# Changes to a nanobody directed at BP1550

The target was the nucleoid-associated protein BP1550. Its site combined a glycine-rich turn, an acidic loop and a helical surface bearing both nonpolar and charged side chains.

Target sequence: MMKGQLAGLMRQAQQMQENMKKAQDALAEIQVEGAAGGGLVKVTMTCRHDVKRVAIDASLLGEDKDMLEDLVAAAFNDALRKAEATSQEKMASVTAGMPLPPGMKLPF

Starting nanobody: QVQLVESGGGLVQPGRSLRLSCAASGYTRRLSFMAWYRQAPGKQRELVASILSSGKTKYADSVKGRFTISRDNGKNTVYLQMNSLKPEDTAVYYCNVNDPRYWGQGTQVTVSS

Co-folded model of the target and the binder:
């Protein structure tokens, strides 16, 4: 490998690392909403999985505990799936046109 | 693996009735929420009716008084009795459960004169 090509690769790797950190920080500002039971339970979280709110429809207050727990779990899983999909979309847009160096992996 | 199998759709004239069924299998937890959705061409999927394992129901305004949702908890099956069908009810009907990820192939309902 020529000396100038190695130095260029190192700069490209450093820029990639900086861009990925910026993208990760930006993900903390993006919120998604998961829902279950037709929206009777809603979960809002960031793409870094910081849970901002759990909203439970008042109609569930008269139902049994197991029903509420089932719907809450489903709403969290829905939010997590949406957060992952959004994260992949944002990371793909940031890494477009930048070749990934051998052995380097996306941080998510 | 969760499977949802809808059936009972068809082509009917306005004013007629259809009864839809959806059997859920492979879901090892309680089906606390079961619902019917529909999607007409060019439109988003919308909630038509829902039923909790307690029997509590909810209906879209456009179907109140015409559609009745019911369930058989022993069979993990939800039903939709559709009376006084209108051309506006033409859609693919899907059932759904607690987790909104699971969908079947749907059953086509076509109401035309």
């Amino acid at each position: 490998m020529m000396k100038g090509q190695l130095a260029g690769l190192m700069r490209q790797a450093q820029q990639m690392q900086e861009n990925m950190k910026k993208a990760q920080d930006a993900l903390a500002e993006i919120q998604v909403e998961g829902a279950a039971g037709g929206g009777l339970v809603k979960v809002t979280m960031t793409c870094r999985h910081d849970v901002k709110r759990v909203a439970i429809d008042a109609s569930l207050l008269g139902e049994d505990k197991d029903m509420l727990e089932d719907l809450v779990a489903a709403a969290f899983n829905d939010a997590l799936r949406k957060a992952e999909a959004t994260s992949q979309e944002k990371m793909a847009s940031v890494t477009a046109g930048m070749p990934l160096p051998p052995g380097m992996k996306l941080p998510f | 693996q969760v499977q949802l199998v809808e059936s009972g759709g068809g082509l009917v004239q306005p004013g007629r009735s259809l009864r839809l069924s959806c059997a859920a299998s492979g879901y090892t937890r309680r089906l606390s929420f079961m619902a019917w959705y529909r999607q007409a061409p060019g439109k988003q999927r919308e909630l038509v009716a829902s039923i909790l394992s307690s029997g509590k129901t909810k209906y879209a305004d456009s179907v109140k008084g015409r559609f009745t949702i019911s369930r058989d908890n022993g069979k993990n099956t939800v039903y939709l009795q559709m009376n006084s069908l209108k051309p506006e009810d033409t859609a693919v009907y899907y059932c759904n459960v607690n987790d909104p990820r699971y969908w079947g192939q749907g059953t086509q309902v076509t109401v035309s004169s």

In the starting design, binder R30 and S54 met the target's acidic loop at D64 and E63, while binder S32 and L52 lay against target M67. Binder F33 and N98 engaged the turn around target G37, and binder D99 and R101 faced target R81.

Every structure and outcome described here was computed, and none was measured. Each trial altered the best design so far, called the template, and changes were carried forward only where stated.

## Trial 1: F33L/N98F

F33L/N98F ranked far worse than the template. In CDR1, F33 had covered target G37, G38 and L40, while N98 in CDR3 had touched target L71 and formed a backbone hydrogen bond with G37. The variant could not be placed reliably, and the effects of its changes could not be separated.

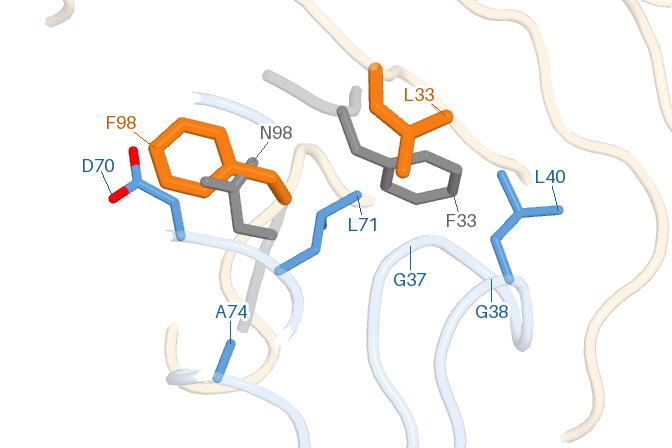
F33L/N98F near target G37, G38, L40 and L71, with old side chains gray, new ones orange and target residues blue. These views use one predicted model apiece and draw its polar contacts as dashes; the discussion ignores those that don't recur across predictions.

## Trial 2: F33Y

F33Y left predicted affinity about the same. Tyrosine kept an aromatic ring against target G37 and G38 but lost the contact with L40. Glycines expose their backbone, which either flat ring could plausibly cover.

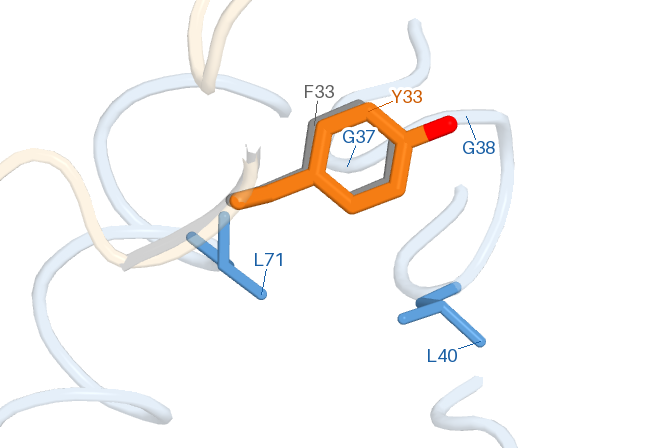
F33Y beside target G37, G38, L40 and L71.

## Trial 3: R29Y/L52I

R29Y/L52I was expected to reduce affinity. R29 in CDR1 had only grazed target D70, whereas L52 in CDR2 had rested against target E63 and M67. Lost positive charge or altered side-chain branching could have been responsible, but no dependable complex emerged to distinguish them.

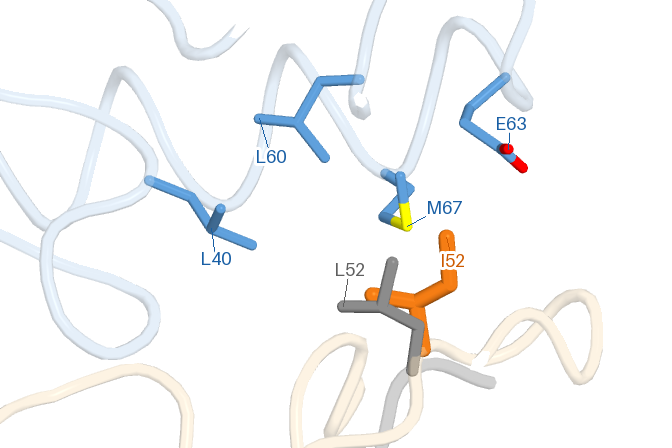
L52I beside target L40, L60, E63 and M67.

## Trial 4: R101F

R101F ranked better and became the template. The CDR3 arginine had held its positive charge close to target R81. Phenylalanine kept that contact without the charge, probably relieving repulsion. Elsewhere, binder R30 gained contact with target D66 and a salt bridge to D70, although binder D99 now lay near the similarly charged target D78.

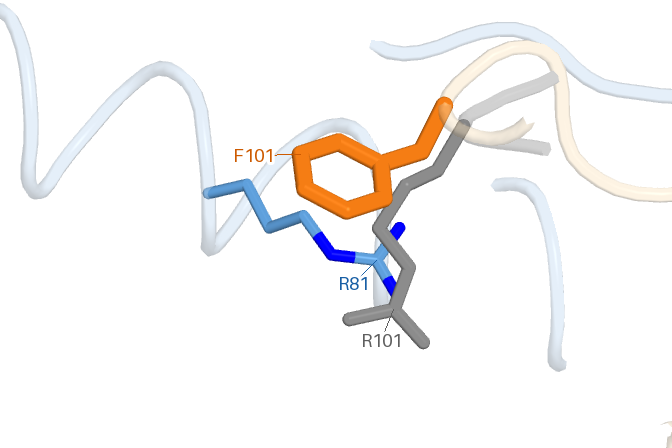
R101F beside target R81.

## Trial 5: L52F

With L52F, predicted affinity decreased. The ring retained target M67 and reached L40 and L60, but gave up leucine's contact with E63. The added nonpolar contact apparently did not compensate for a less suitable shape beside the acidic loop.

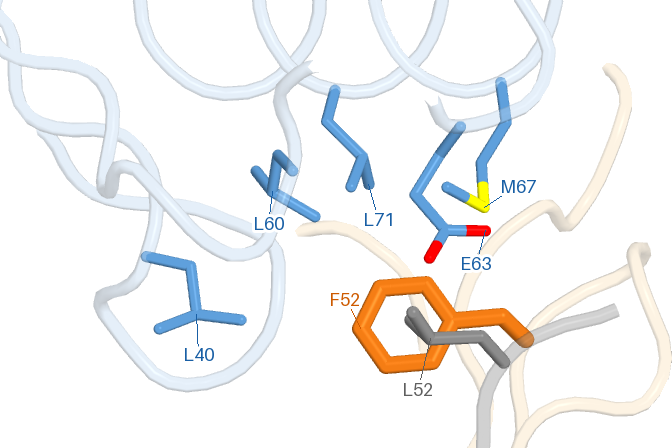
L52F among target L40, L60, E63 and M67.

## Trial 6: R30H/D99N

R30H/D99N ranked lower than the template. Binder R30 and D99 had formed salt bridges with target D70 and R81, respectively, whereas H30 merely brushed target D70 and N99 scarcely reached target A74. Binder R29 took over the bridge to D70, but binder N98 lost its backbone bond to target G37. Any of these losses could have contributed.

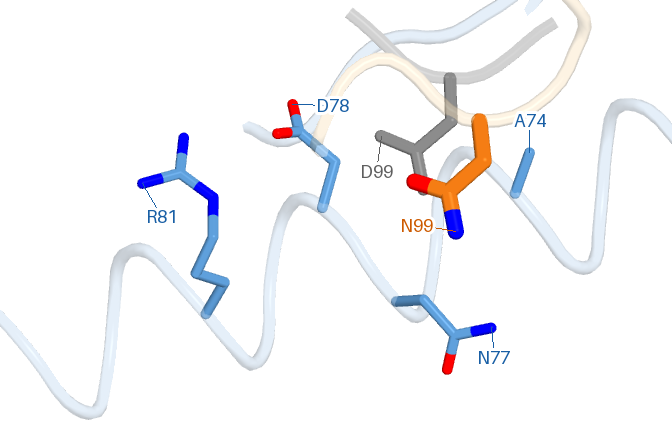
D99N near target A74, N77, D78 and R81.

## Trial 7: F33Y

F33Y, now made alongside the retained R101F, ranked about level with the template. Both rings lay against target G37 and G38, and the added hydroxyl made no steady hydrogen bond to the target. Binder S32 gained contact with target L71 without evident benefit.

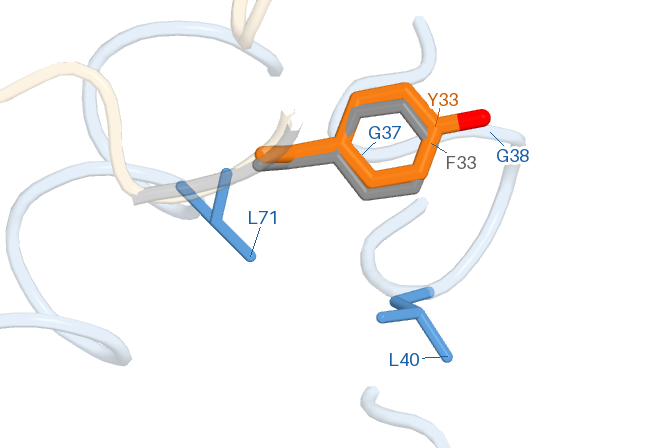
F33Y with target G37, G38, L40 and L71.

## Trial 8: V97D

V97D was predicted to bind far more weakly. V97 in CDR3 had no persistent target contact, and the variant had no reliable binding position, so contacts did not explain the result. A charge here may have disturbed the nanobody's own packing or loop shape.

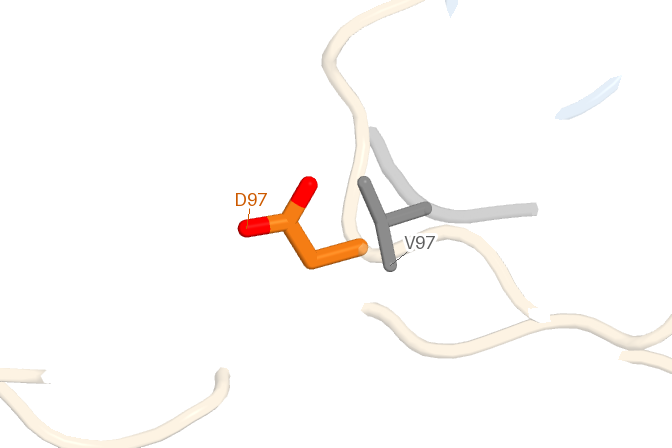
V97D, with no target residue close enough to be drawn.

## Trial 9: R30S/N98L

Predicted affinity decreased sharply with R30S/N98L, and the complex could not be modelled with confidence. Serine lacked the reach and charge with which R30 had engaged target D66 and D70. Leucine replaced the polar N98 beside target G37 and L71, possibly disturbing the backbone bond to the turn. Neither change was tested alone.

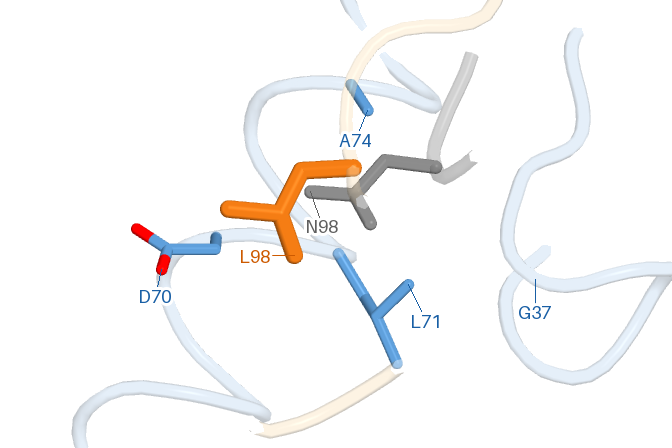
N98L near target G37, D70, L71 and A74.

## Trial 10: D99V

D99V made little difference to the ranking. Aspartate had touched target A74 and bridged to R81, but also lay near the negative D78. Valine instead contacted target A36, A74 and D78, while binder P100 lost contact with A35 and D78. Removing an attraction and a repulsion together may have roughly balanced out.

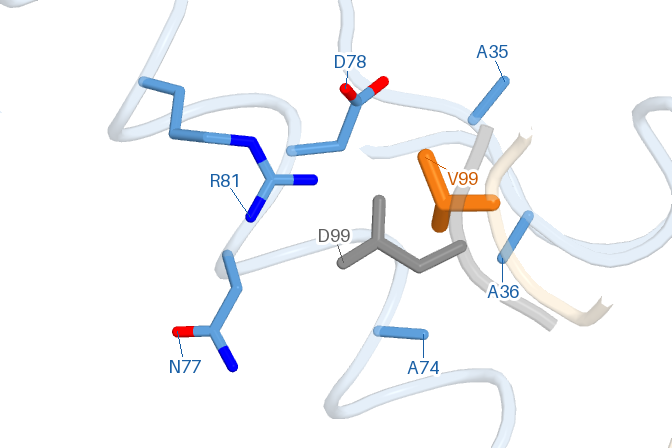
D99V among target A36, A74, D78 and R81.

## Trial 11: R30Y

R30Y was expected to reduce affinity. Arginine had lain against target D66 and paired with D70, which tyrosine hardly reached. Binder R29 picked up the salt bridge and binder F33 gained target L40, but this template apparently still favored a long, positive side chain at position 30.

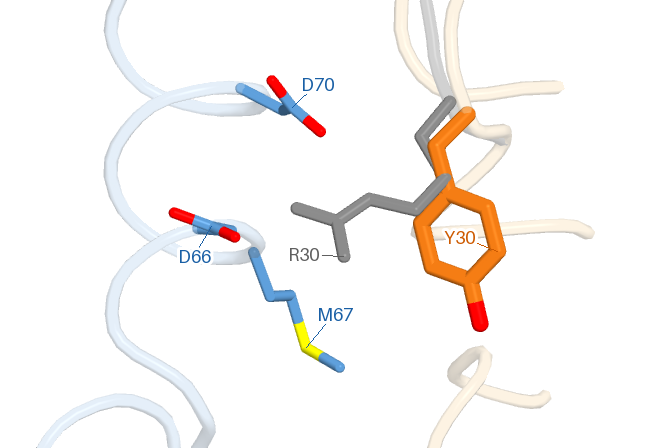
R30Y beside target D66, M67 and D70.

## Trial 12: N98W

N98W ranked far lower. Tryptophan contacted target D70 and A74 in place of L71, and the backbone bond to target G37 disappeared. Binder R30 lost target D66 and D70, and binder F33 shifted from target G38 toward L40. The bulky ring probably forced a poorer fit, despite new links from binder R29 to target D70 and from binder Y37 to the target G38 backbone.

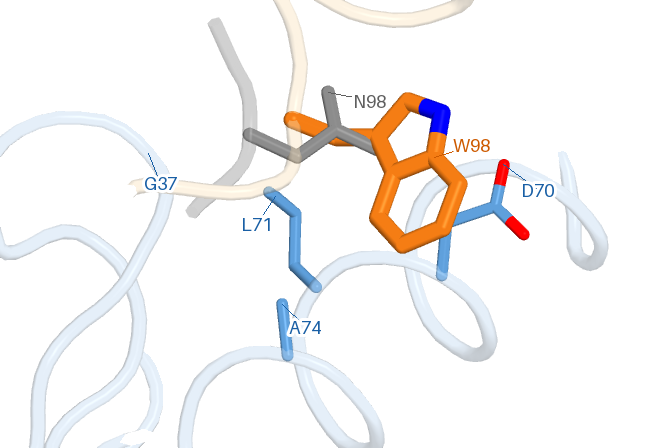
N98W near target G37, D70, L71 and A74.

## Trial 13: F33L

F33L alone greatly decreased predicted affinity. Phenylalanine had covered target G37 and G38, whereas the leucine variant found no convincing position on the target. Together with the tolerance of tyrosine, this suggested that the turn needed a flat aromatic face that leucine could not supply.

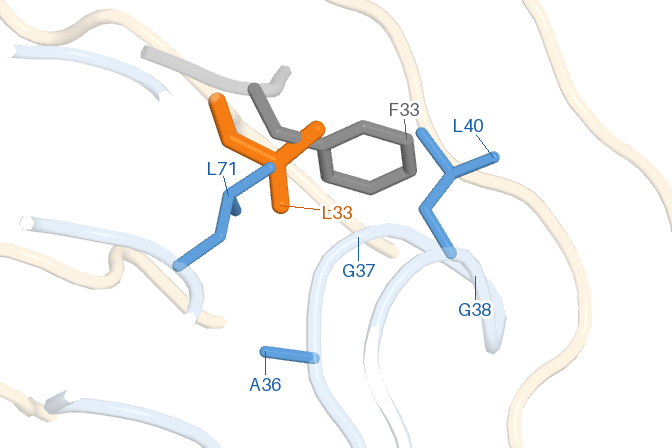
F33L beside target A36, G37, G38 and L40.

## Trial 14: L52V

The L52V variant ranked far worse than the template. Leucine had spanned target E63 and M67, and with valine the binding arrangement became uncertain. Valine is shorter and branches closer to the backbone, so it probably could not fill the same space.

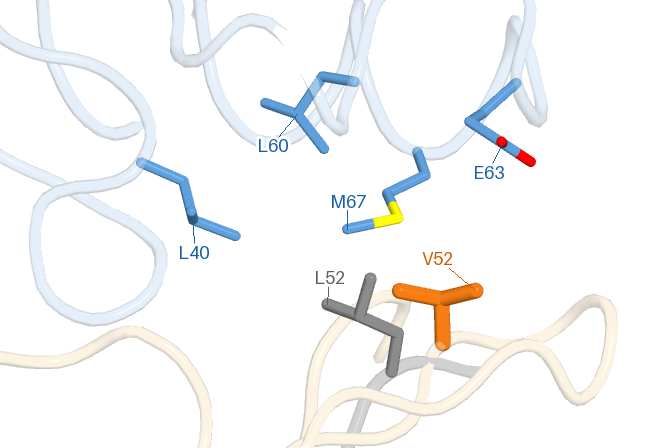
L52V near target L40, L60, E63 and M67.

## Trial 15: S32K/L52F

S32K/L52F was predicted to bind much more weakly. In CDR1, K32 kept target M67 and exchanged serine's hydrogen bond to D70 for a salt bridge to D64. F52 added target L40 and S59 to leucine's contacts, but binder R30 lost target D66 and D70, and binder F33 lost target G38. L52F had been unfavorable alone, so the decline could not be assigned simply to lysine.

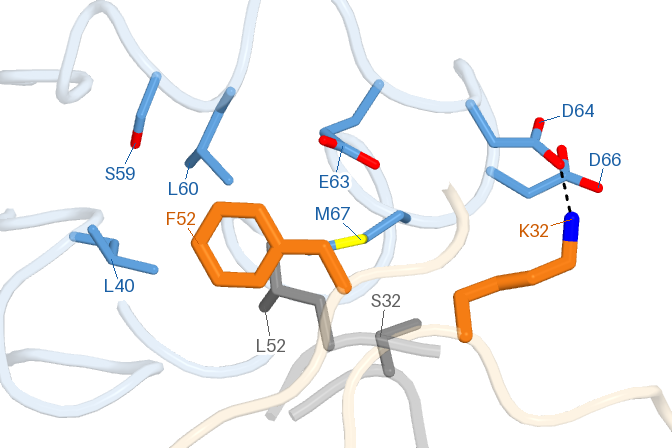
S32K/L52F among target L40, S59, E63, D64 and M67.

## Trial 16: S32K/N98G

S32K/N98G was expected to enhance affinity, and both changes entered the template. K32 gave up serine's bond to target D70 for salt bridges to D64 and D66, while retaining M67. G98 kept the backbone bond to target G37 but relinquished L71. Binder F33 left target G38 and gained M67 and L71, and binder R29 replaced R30 as the partner of target D70.

Lysine plausibly suited the acidic patch while glycine made room for the neighboring ring, although neither contribution was isolated.

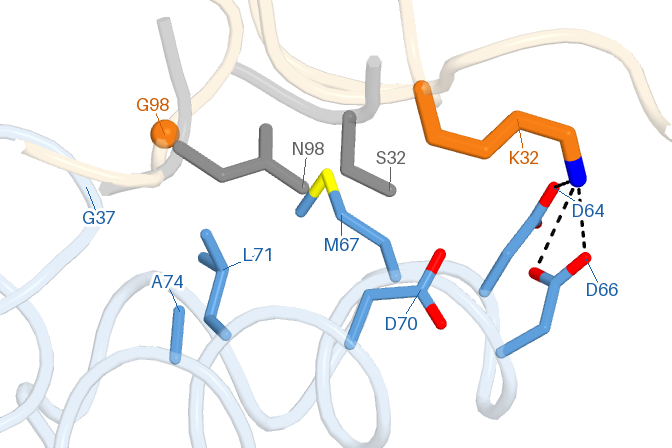
S32K/N98G with target G37, D64, D66, M67 and L71.

## Trial 17: F33Y/V97M

F33Y/V97M ranked higher and was carried forward. Y33 preserved the ring's contacts with target G37, L40, M67 and L71 and added a hydrogen bond to the G37 backbone. Binder S53 also gained target M67. Like valine before it, M97 had no lasting target contact.

F33Y had been neutral on earlier templates. The rearranged interface may have given its hydroxyl a partner, or methionine may have helped indirectly, so the gain belonged to the pair.

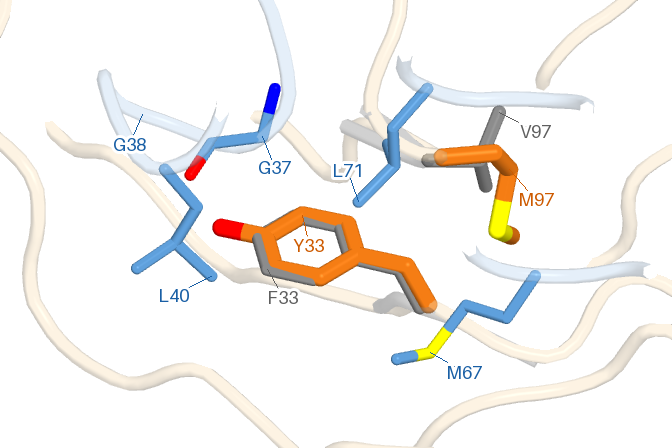
F33Y/V97M with target G37, L40, M67 and L71.

## Trial 18: K32N/L52E

Predicted affinity decreased with K32N/L52E. Both positions still touched target M67, but N32 lacked lysine's salt bridges to target D64 and D66, and E52 put a negative charge beside target E63. Each change probably made the binder a poorer electrostatic match for this acidic region.

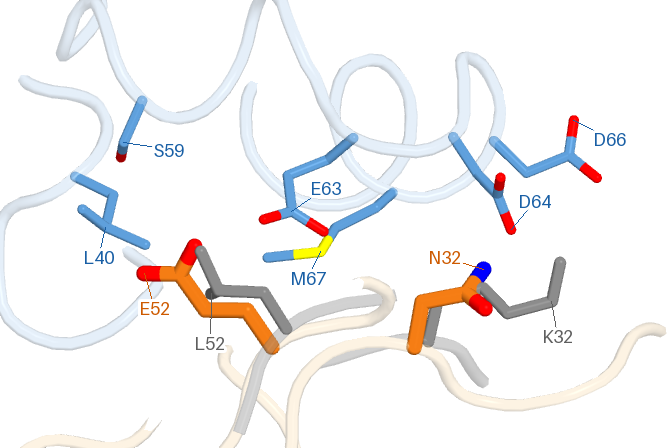
K32N/L52E near target E63, D64, D66 and M67.

## Trial 19: S53Y/P100G

S53Y/P100G ranked far lower than the template. The small S53 in CDR2 had hydrogen-bonded to target E63 and the D64 backbone, whereas tyrosine only leaned against D64. In CDR3, glycine lost proline's contacts with target A35, A36 and D78 and may have loosened the loop. Binder Y33 also lost target L40, and binder D99 lost target A74. Either change could have driven the decline.

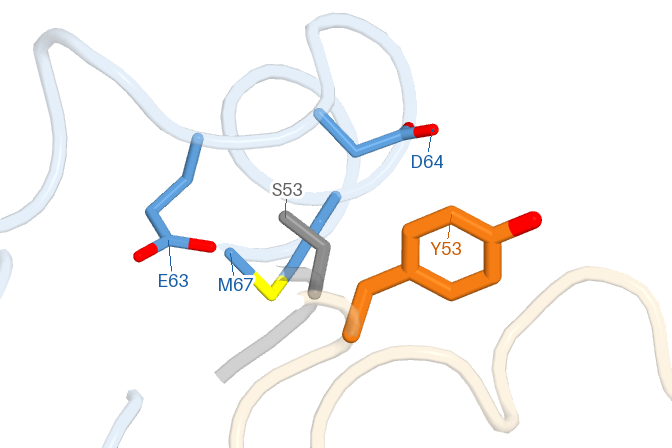
S53Y beside target E63, D64 and M67.

## The final design: S32K/F33Y/V97M/N98G/R101F

The best design was the template from trial 17. It ranked far better than the starting nanobody, and its interface was predicted with confidence.

Final sequence: QVQLVESGGGLVQPGRSLRLSCAASGYTRRLKYMAWYRQAPGKQRELVASILSSGKTKYADSVKGRFTISRDNGKNTVYLQMNSLKPEDTAVYYCNMGDPFYWGQGTQVTVSS

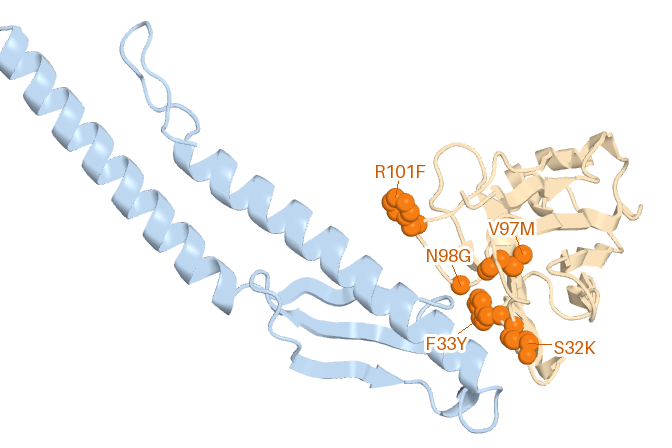
The final complex, with the target pale blue, the binder pale orange and side chains that differ from the start as orange spheres.

## What the predictions favored against BP1550

Along the acidic stretch of the target, the predictions favored positive charges and small hydrogen-bonding side chains. Binder K32 paired with target D64 and D66, an arginine at binder position 29 or 30 met target D70, and binder S53 and S54 bonded to target E63. Leucine was the preferred residue at binder position 52, against target E63 and M67.

At the glycine-rich turn, they favored an aromatic ring at binder position 33 and a backbone bond from position 98 to target G37, which asparagine and glycine both allowed. Binder P100 covered target A35, A36 and D78, and the uncharged F101 suited target R81. Binder position 99 tolerated either aspartate or valine on the template tested.

The predictions argued against removing the ring at binder position 33, placing aspartate at 97, adding bulk at 98, or substituting valine or phenylalanine at 52. They also disfavored a positive charge facing target R81. On the less direct evidence of paired changes, they disfavored a negative charge beside target E63, a bulky residue at binder position 53 and loss of the proline at 100.